Target, the YcgL domain-containing protein HCH_02617 from Hahella chejuensis: MTPDRRLISIFRSSKKEEMYVYVDKKQGVGALPEALLQLFGKPQHVFDLLLTKEKPLARADAAEVMSAIDEKGFYLQMPPVQDDYMMDVVRAREQTPAVGRKDLDD

Starting antibody Fv: VH: QVQLVQSGAEVKKPGASVKVSCKAFGYIDPDFRFHWVRQAPGQGLEWVGWISFYSGETNYAQKFQGRVTMTRDTSISTAYMELSRLRSDDTAVYYCARLGDSESLPMIWGQGTMVTVSS VL: DIQMTQSPSSVSASVGDRVTIACRASESVLELLNWYQQRPGKAPQLLIYAASTLHSGVPSRFSGSGSGTDFTLTINSLQPEDFATYYCQQLLAYPLTFGGGTKLEIK

Predicted structure:
């Protein structure tokens, strides 16, 4: 059963722009498999957050984050994929990249 | 360069326990995790779990939770996997491994330990 | 758990043939996928990591491609030593699951 509240640590990737991982603070980055940590690089702590299922997040569903941490030990926020969609995205052009960059800019 | 050498083959009866050892020779980095992977005769590979050498932290596949215990002895660079309440379908080769990426963290497998569970 | 499905389960081929083996993940594993070769009675040996990066010492006739959920291992110009069983493994999330394997046999 997913707890009502969870203290989350958010880390930014040192190797991949706009990639973030959300983990339970108690476990920290030790929750990550070795290959993911290698892809991610040295984790750079951004901030801690007390999370509930109802908390609004700019680029993530809080319930999904809680569930992923419960099931996998982490929630991974990927950067948006740049593709032919960019022609359409320019029309929506103001769209912020992955939640980690905008939401974590303080 | 690190090498992993495992204990010899074991034959056990159902209901017993087995403890397989895996000794590392060479440099063991601070984040070294001993992974355990098994393979039943004629079957594929199955991840069992890992133990962190220095911290002693473990992570087990849910299938084995409650039956597997991983430990290590840092003074002799050795990890152990103990599987209890053995069944015939636990018959397999058990490998220990370092699941590295390439250059800084090489991929290393032990030679395997055959565990046979039979009446 | 992330399920890894390999196909085919076996394939017969001749020396010199080109063989392609598929691996599908039940959800995205990014590029965090390894390919292994296993000869009978031996431990698996790493061929490819990060989906497409050749492990040191692996002949260039091996190549890997894909990301997300769909991955392929390609062997160009099969050699006698390539007849073995091949496994994929995802490394994104615990348990670090393997595919069921593909046995490559000489025709």

The site centers on the target's Gly30–Pro33 loop and the following helix, which carries Glu34, Ala35, Leu36, Gln38 and Leu39. Target Lys72, Phe74, Leu76 and Met78 lie alongside. At the start, the heavy chain makes mostly polar contacts and the light chain mostly hydrophobic ones.

All structures and outcomes here are computed predictions, unverified by measurement. Numbering runs sequentially along each chain, and each mutant is made from and compared with the best design so far, called the template.

## Mutant 1

What happens when heavy Leu99Pro/light Leu96Tyr is introduced?

Result: Predicted binding is far weaker, and the template stays. Heavy Leu99 in CDR-H3 grazes target Glu34, while light Leu96 in CDR-L3 rests on target Pro33. The mutant cannot be placed reliably. Proline may distort CDR-H3, but this pair alone cannot assign blame.

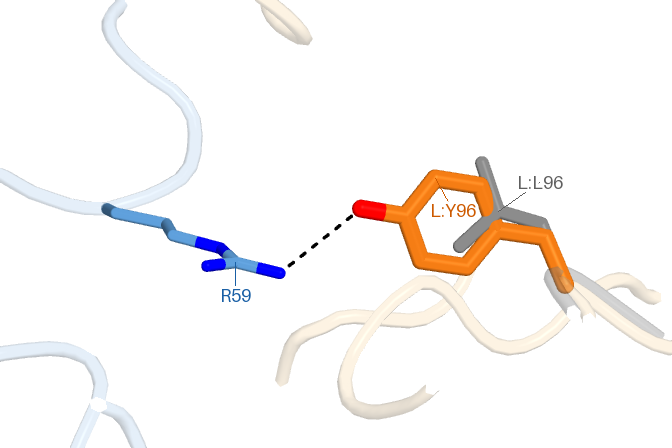
Light Leu96Tyr near target Arg59, with the old binder overlaid on the new pose, the old side chain gray, the new one orange and target residues blue. Throughout, dashed lines are the polar contacts of just the one model drawn; some don't hold up in repeat predictions, and the text doesn't count them.

## Mutant 2

How does heavy His35Arg/light Leu32Trp fare?

Result: The calculation strongly disfavors it. In the template, heavy His35 hydrogen-bonds to target Glu34, and light Leu32 lies against target Ala35, Leu36 and Leu39. Both replacements are larger and may crowd the helix, though there is no dependable pose to check this against.

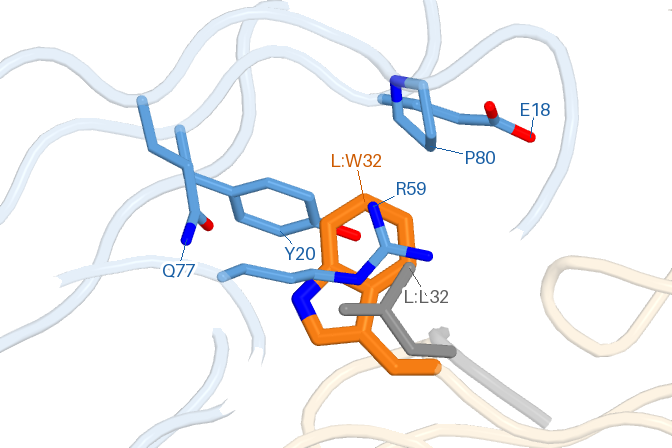
Light Leu32Trp, overlaid on the new pose, with target Glu18, Tyr20, Arg59, Gln77 and Pro80.

## Mutant 3

What is the effect of heavy Glu57Met/light Leu96Tyr?

Result: Predicted affinity is higher, and both edits enter the template. Heavy Glu57 in CDR-H2 has no lasting contact, whereas methionine reaches target Gly30 and Ala31. Light Tyr96 keeps leucine's contact with target Pro33 and adds hydrogen bonds to the backbone and side chain of target Glu34, which a leucine side chain cannot form.

Heavy Trp50 and light Tyr94 also engage target Ala31, while some CDR-L3 packing is lost. Neither edit can take sole credit, but tyrosine's acceptance here makes proline the likelier problem in mutant 1.

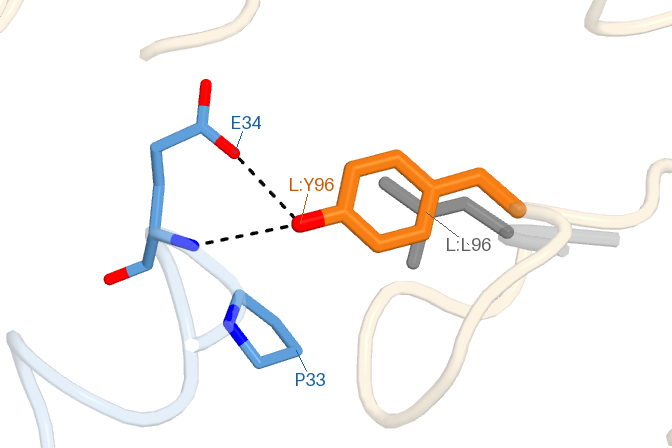
Light Leu96Tyr with target Pro33 and Glu34.

## Mutant 4

What follows from heavy Met57Tyr/light Tyr96Arg?

Result: The pair is predicted to weaken binding greatly and is dropped. It replaces both the methionine on target Gly30 and Ala31 and the tyrosine on target Pro33 and Glu34, leaving no trustworthy pose. Arginine could pair with glutamate but may not reproduce the ring's fit against proline. Either edit could be responsible.

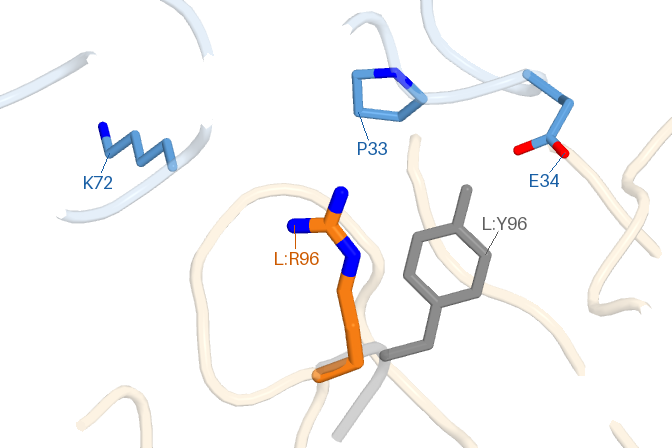
Light Tyr96Arg with target Pro33, Glu34 and Lys72.

## Mutant 5

What does heavy Ser104Glu/Pro106Glu do in CDR-H3?

Result: It is predicted to boost binding and becomes the template. Heavy Ser104 gives up a hydrogen bond to target Gln38, heavy Pro106 has no stable contact to lose, and neither glutamate holds on to the target.

Nearby, heavy Leu99 now packs against target Glu34, and heavy Leu105 against target Ala35 and Gln38. The loop may settle differently, outweighing the loss of two contacts with target Ala31 and of a salt bridge between heavy Arg33 and target Glu34.

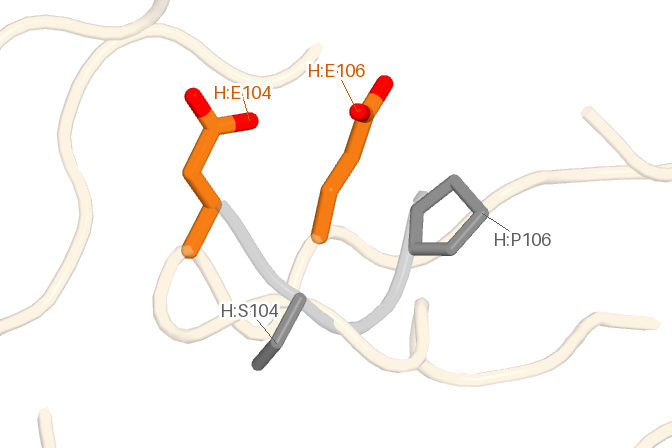
Heavy Ser104Glu/Pro106Glu, overlaid on the new pose, with no target residue near enough to draw.

## Mutant 6

How does heavy Leu99Phe/light His55Asp compare?

Result: Predicted affinity is much lower, so neither edit is kept. Heavy Leu99 sits against target Glu34, while light His55 in CDR-L2 makes no regular contact. The mutant's placement is uncertain. Together with mutant 1, this suggests that heavy position 99 suits leucine, although both tests include a second edit.

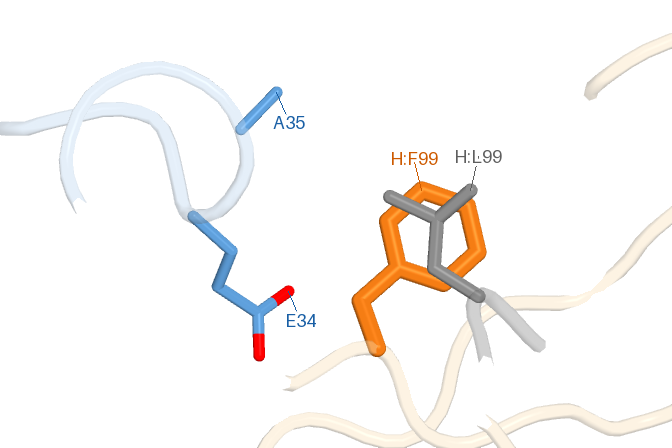
Heavy Leu99Phe with target Glu34 and Ala35.

## Mutant 7

What comes of heavy Phe53Leu alone?

Result: Predicted binding is slightly stronger, and the edit joins the template. Neither side chain at this CDR-H2 position steadily touches the target. Heavy Arg33 regains its salt bridge with target Glu34, while light Tyr96 loses a hydrogen bond to the backbone of target Ala35. The benefit is presumably indirect.

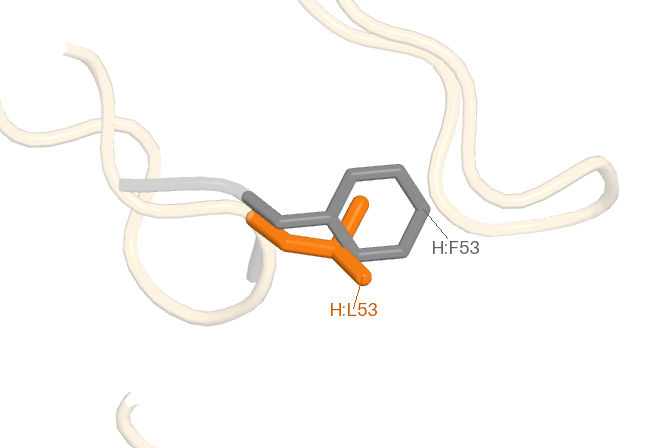
Heavy Phe53Leu, with no target residue within drawing range.

## Mutant 8

How does the interface respond to light Leu92Trp?

Result: The edit is predicted to diminish binding sharply and is discarded. Leucine in CDR-L3 only brushes target Pro33, Leu36 and Phe74, whereas tryptophan presses on target Leu36, Phe74 and Leu76.

Despite some new heavy-chain packing, light Leu30 loses target Met78, light Leu32 loses target Leu36, and the heavy Arg33 salt bridge breaks. The bulky ring may gain its contacts by displacing others.

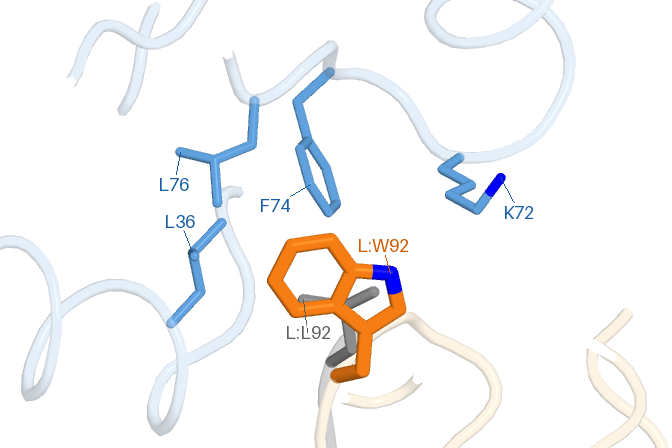
Light Leu92Trp with target Leu36, Lys72, Phe74 and Leu76.

## Mutant 9

What should be expected of heavy Glu103Pro/light Ala93Ser?

Result: It is heavily disfavored by the calculation, and the template stands. Light Ala93 touches target Lys72 and Phe74, but the more polar serine keeps only the latter. Heavy position 103 has no persistent contact either way.

Light Tyr94 loses its hydrogen bond to target Glu34, and gains such as a salt bridge from light Glu31 to target Lys16 do not appear to compensate. Either a strained CDR-H3 or a disturbed CDR-L3 could be the cause.

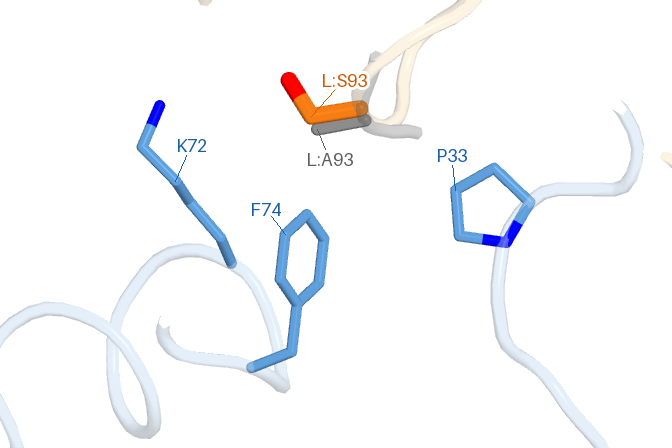
Light Ala93Ser with target Pro33, Lys72 and Phe74.

## Mutant 10

Where does heavy Glu106Gly leave the design?

Result: Predicted affinity is essentially unchanged, and the template keeps glutamate. Neither residue maintains a target contact, and small gains elsewhere accompany the loss of light Leu32's contact with target Leu36. The glutamate side chain at this position therefore seems dispensable.

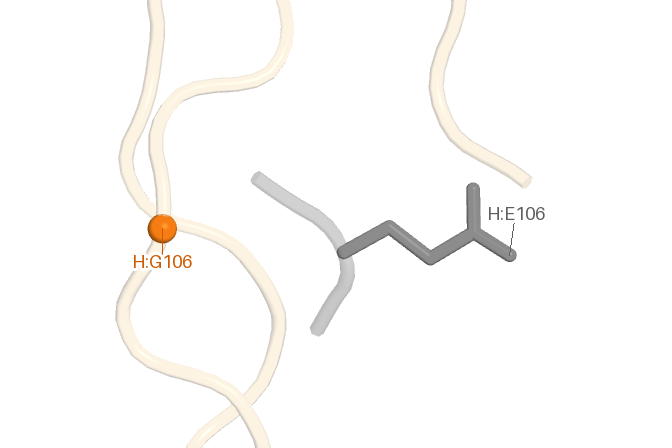
Heavy Glu106Gly, overlaid on the new pose, with no target residue close enough to show.

## Mutant 11

What does light Glu31Met change?

Result: It is predicted to weaken binding slightly and is not adopted. Both residues merely skim target Leu39 from CDR-L1, so the more hydrophobic side chain adds little packing. Heavy Ser102 picks up target Gln38, but the heavy Arg33 salt bridge and light Leu32's contact with target Leu36 disappear, perhaps tipping the balance.

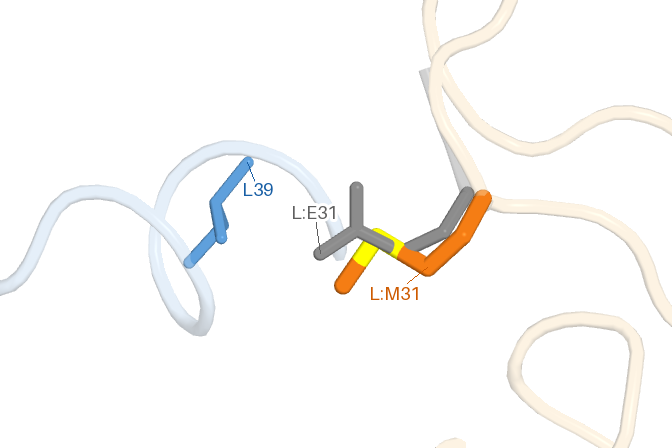
Light Glu31Met with target Leu39.

## Mutant 12

How does light Leu92Met perform?

Result: Predicted affinity is lower, so leucine stays. Like tryptophan, methionine turns a glancing contact into packing against target Leu36, Phe74 and Leu76. Meanwhile heavy Arg33 loses its salt bridge and its hydrogen bonds to the backbone of target Gly30 and Leu32. Both variants suggest that reaching further into this patch shifts the antibody at the expense of heavy Arg33.

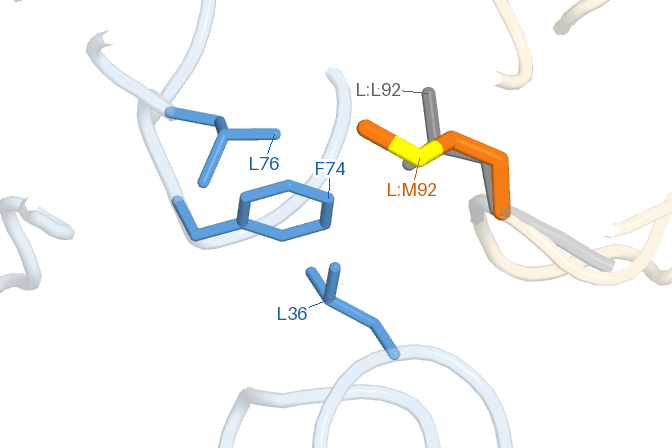
Light Leu92Met, overlaid on the new pose, with target Leu36, Phe74 and Leu76.

## Mutant 13

What is the outcome of heavy Arg33Met/light Glu27Lys?

Result: Predicted binding is much weaker, and the pair is set aside. Methionine cannot supply arginine's hydrogen bonds to target Gly30 and Leu32 or its charge pairing with target Glu34. Light Glu27 forms a salt bridge with target Lys72, which a lysine would probably repel. No reliable pose emerges, and the two effects cannot be separated.

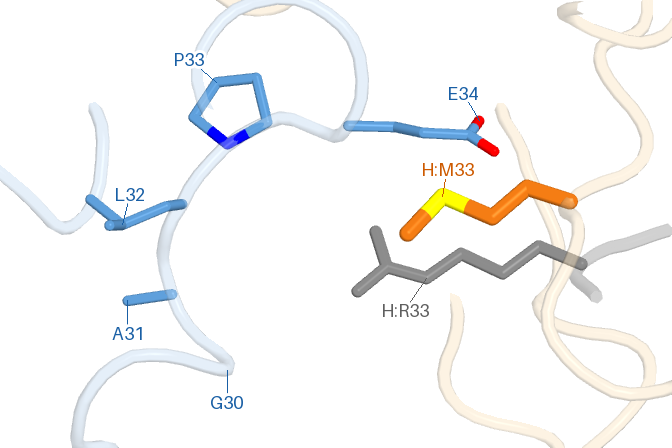
Heavy Arg33Met with target Gly30 through Glu34.

## Mutant 14

What happens with light Leu30Trp/Leu32Trp in CDR-L1?

Result: The calculation disfavors it by a wide margin, leaving the template intact. Light Leu30 rests on target Met78, and light Leu32 on target Ala35 and Leu36. Like mutant 2, which shares light Leu32Trp, this design has no well-defined pose. Tryptophan may be too large beside the helix, although that edit is not isolated.

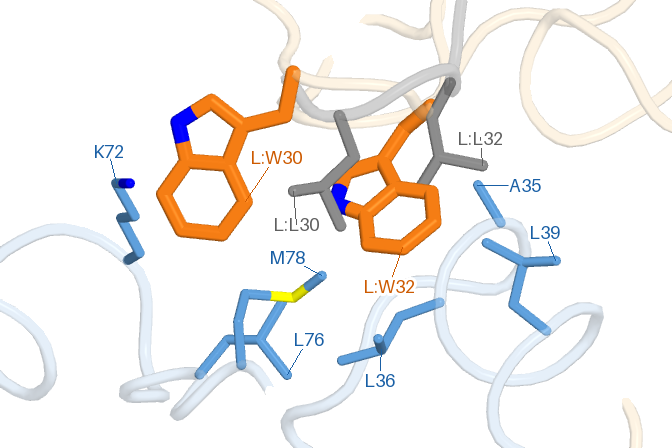
Light Leu30Trp/Leu32Trp with target Ala35, Leu36, Leu39, Lys72, Leu76 and Met78.

## Mutant 15

How does heavy Glu103Thr turn out?

Result: It is predicted to diminish binding, so glutamate remains. Glutamate has no consistent partner, and threonine only grazes target Gln38, so direct contacts do not explain the outcome. Among several shifts elsewhere, the heavy Arg33 salt bridge and light Leu32's contact with target Leu36 are lost, hinting at an indirect effect.

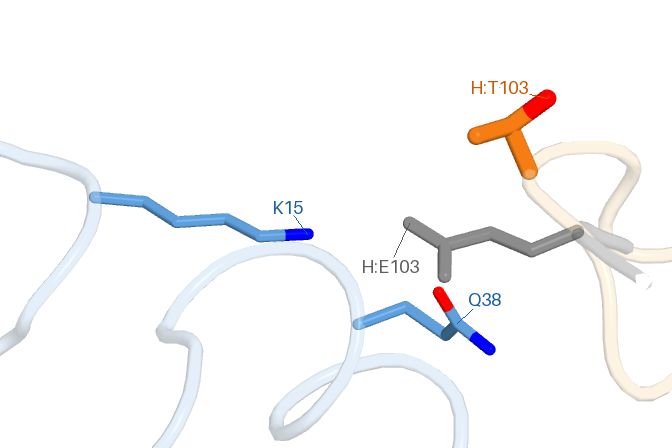
Heavy Glu103Thr with target Lys15 and Gln38.

## Mutant 16

What effect does light Glu31Met/Tyr94Leu have?

Result: Predicted affinity is far lower, and neither edit is retained. Light Glu31 scarcely meets target Leu39, but light Tyr94 lies on target Pro33 and hydrogen-bonds to target Glu34. The mutant cannot be positioned with confidence. Since light Glu31Met alone costs little, losing tyrosine's ring and hydroxyl is probably the main cause.

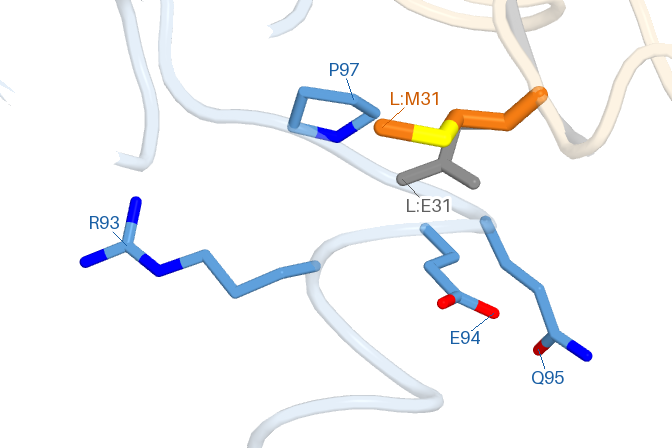
Light Glu31Met, overlaid on the new pose, with target Arg93, Glu94, Gln95 and Pro97.

## The final design

The best design is mutant 7, which carries heavy Phe53Leu/Glu57Met/Ser104Glu/Pro106Glu and light Leu96Tyr. Its predicted binding is far stronger than that of the starting antibody, and its interface is modelled with confidence.

Final sequence: VH: QVQLVQSGAEVKKPGASVKVSCKAFGYIDPDFRFHWVRQAPGQGLEWVGWISLYSGMTNYAQKFQGRVTMTRDTSISTAYMELSRLRSDDTAVYYCARLGDSEELEMIWGQGTMVTVSS VL: DIQMTQSPSSVSASVGDRVTIACRASESVLELLNWYQQRPGKAPQLLIYAASTLHSGVPSRFSGSGSGTDFTLTINSLQPEDFATYYCQQLLAYPYTFGGGTKLEIK

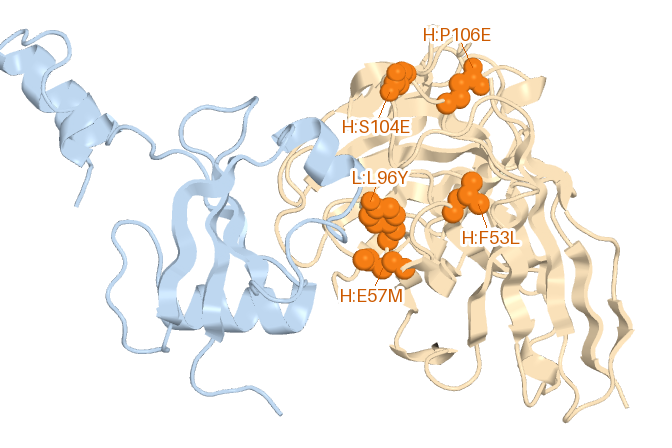
The whole final complex, with the target pale blue, the binder pale orange and side chains that differ from the start as orange spheres.

The predictions favor a binder that surrounds target Pro33 and Glu34 with rings and hydrogen-bond donors. Light Tyr94 and Tyr96 provide both, heavy His35 adds a hydrogen bond, and heavy Arg33 offers a positive charge while holding the target loop's backbone. Around this center, the favored design uses moderately sized hydrophobic residues: heavy Met57 on target Ala31, light Leu32 and Leu91 on the helix, and light Leu30 on target Met78. Small light Ala93 fits against target Lys72 and Phe74, and acidic light Glu27 pairs with that lysine. Much of this evidence comes from paired edits or from contacts alone.

Single edits argue most clearly against tryptophan or methionine at light position 92, despite their added packing, and against threonine at heavy position 103, despite its marginal contact. Less certainly, the predictions also favor avoiding tryptophans in CDR-L1, proline at heavy position 99 or 103, phenylalanine at heavy position 99, and any replacement of the residues that hydrogen-bond to target Glu34.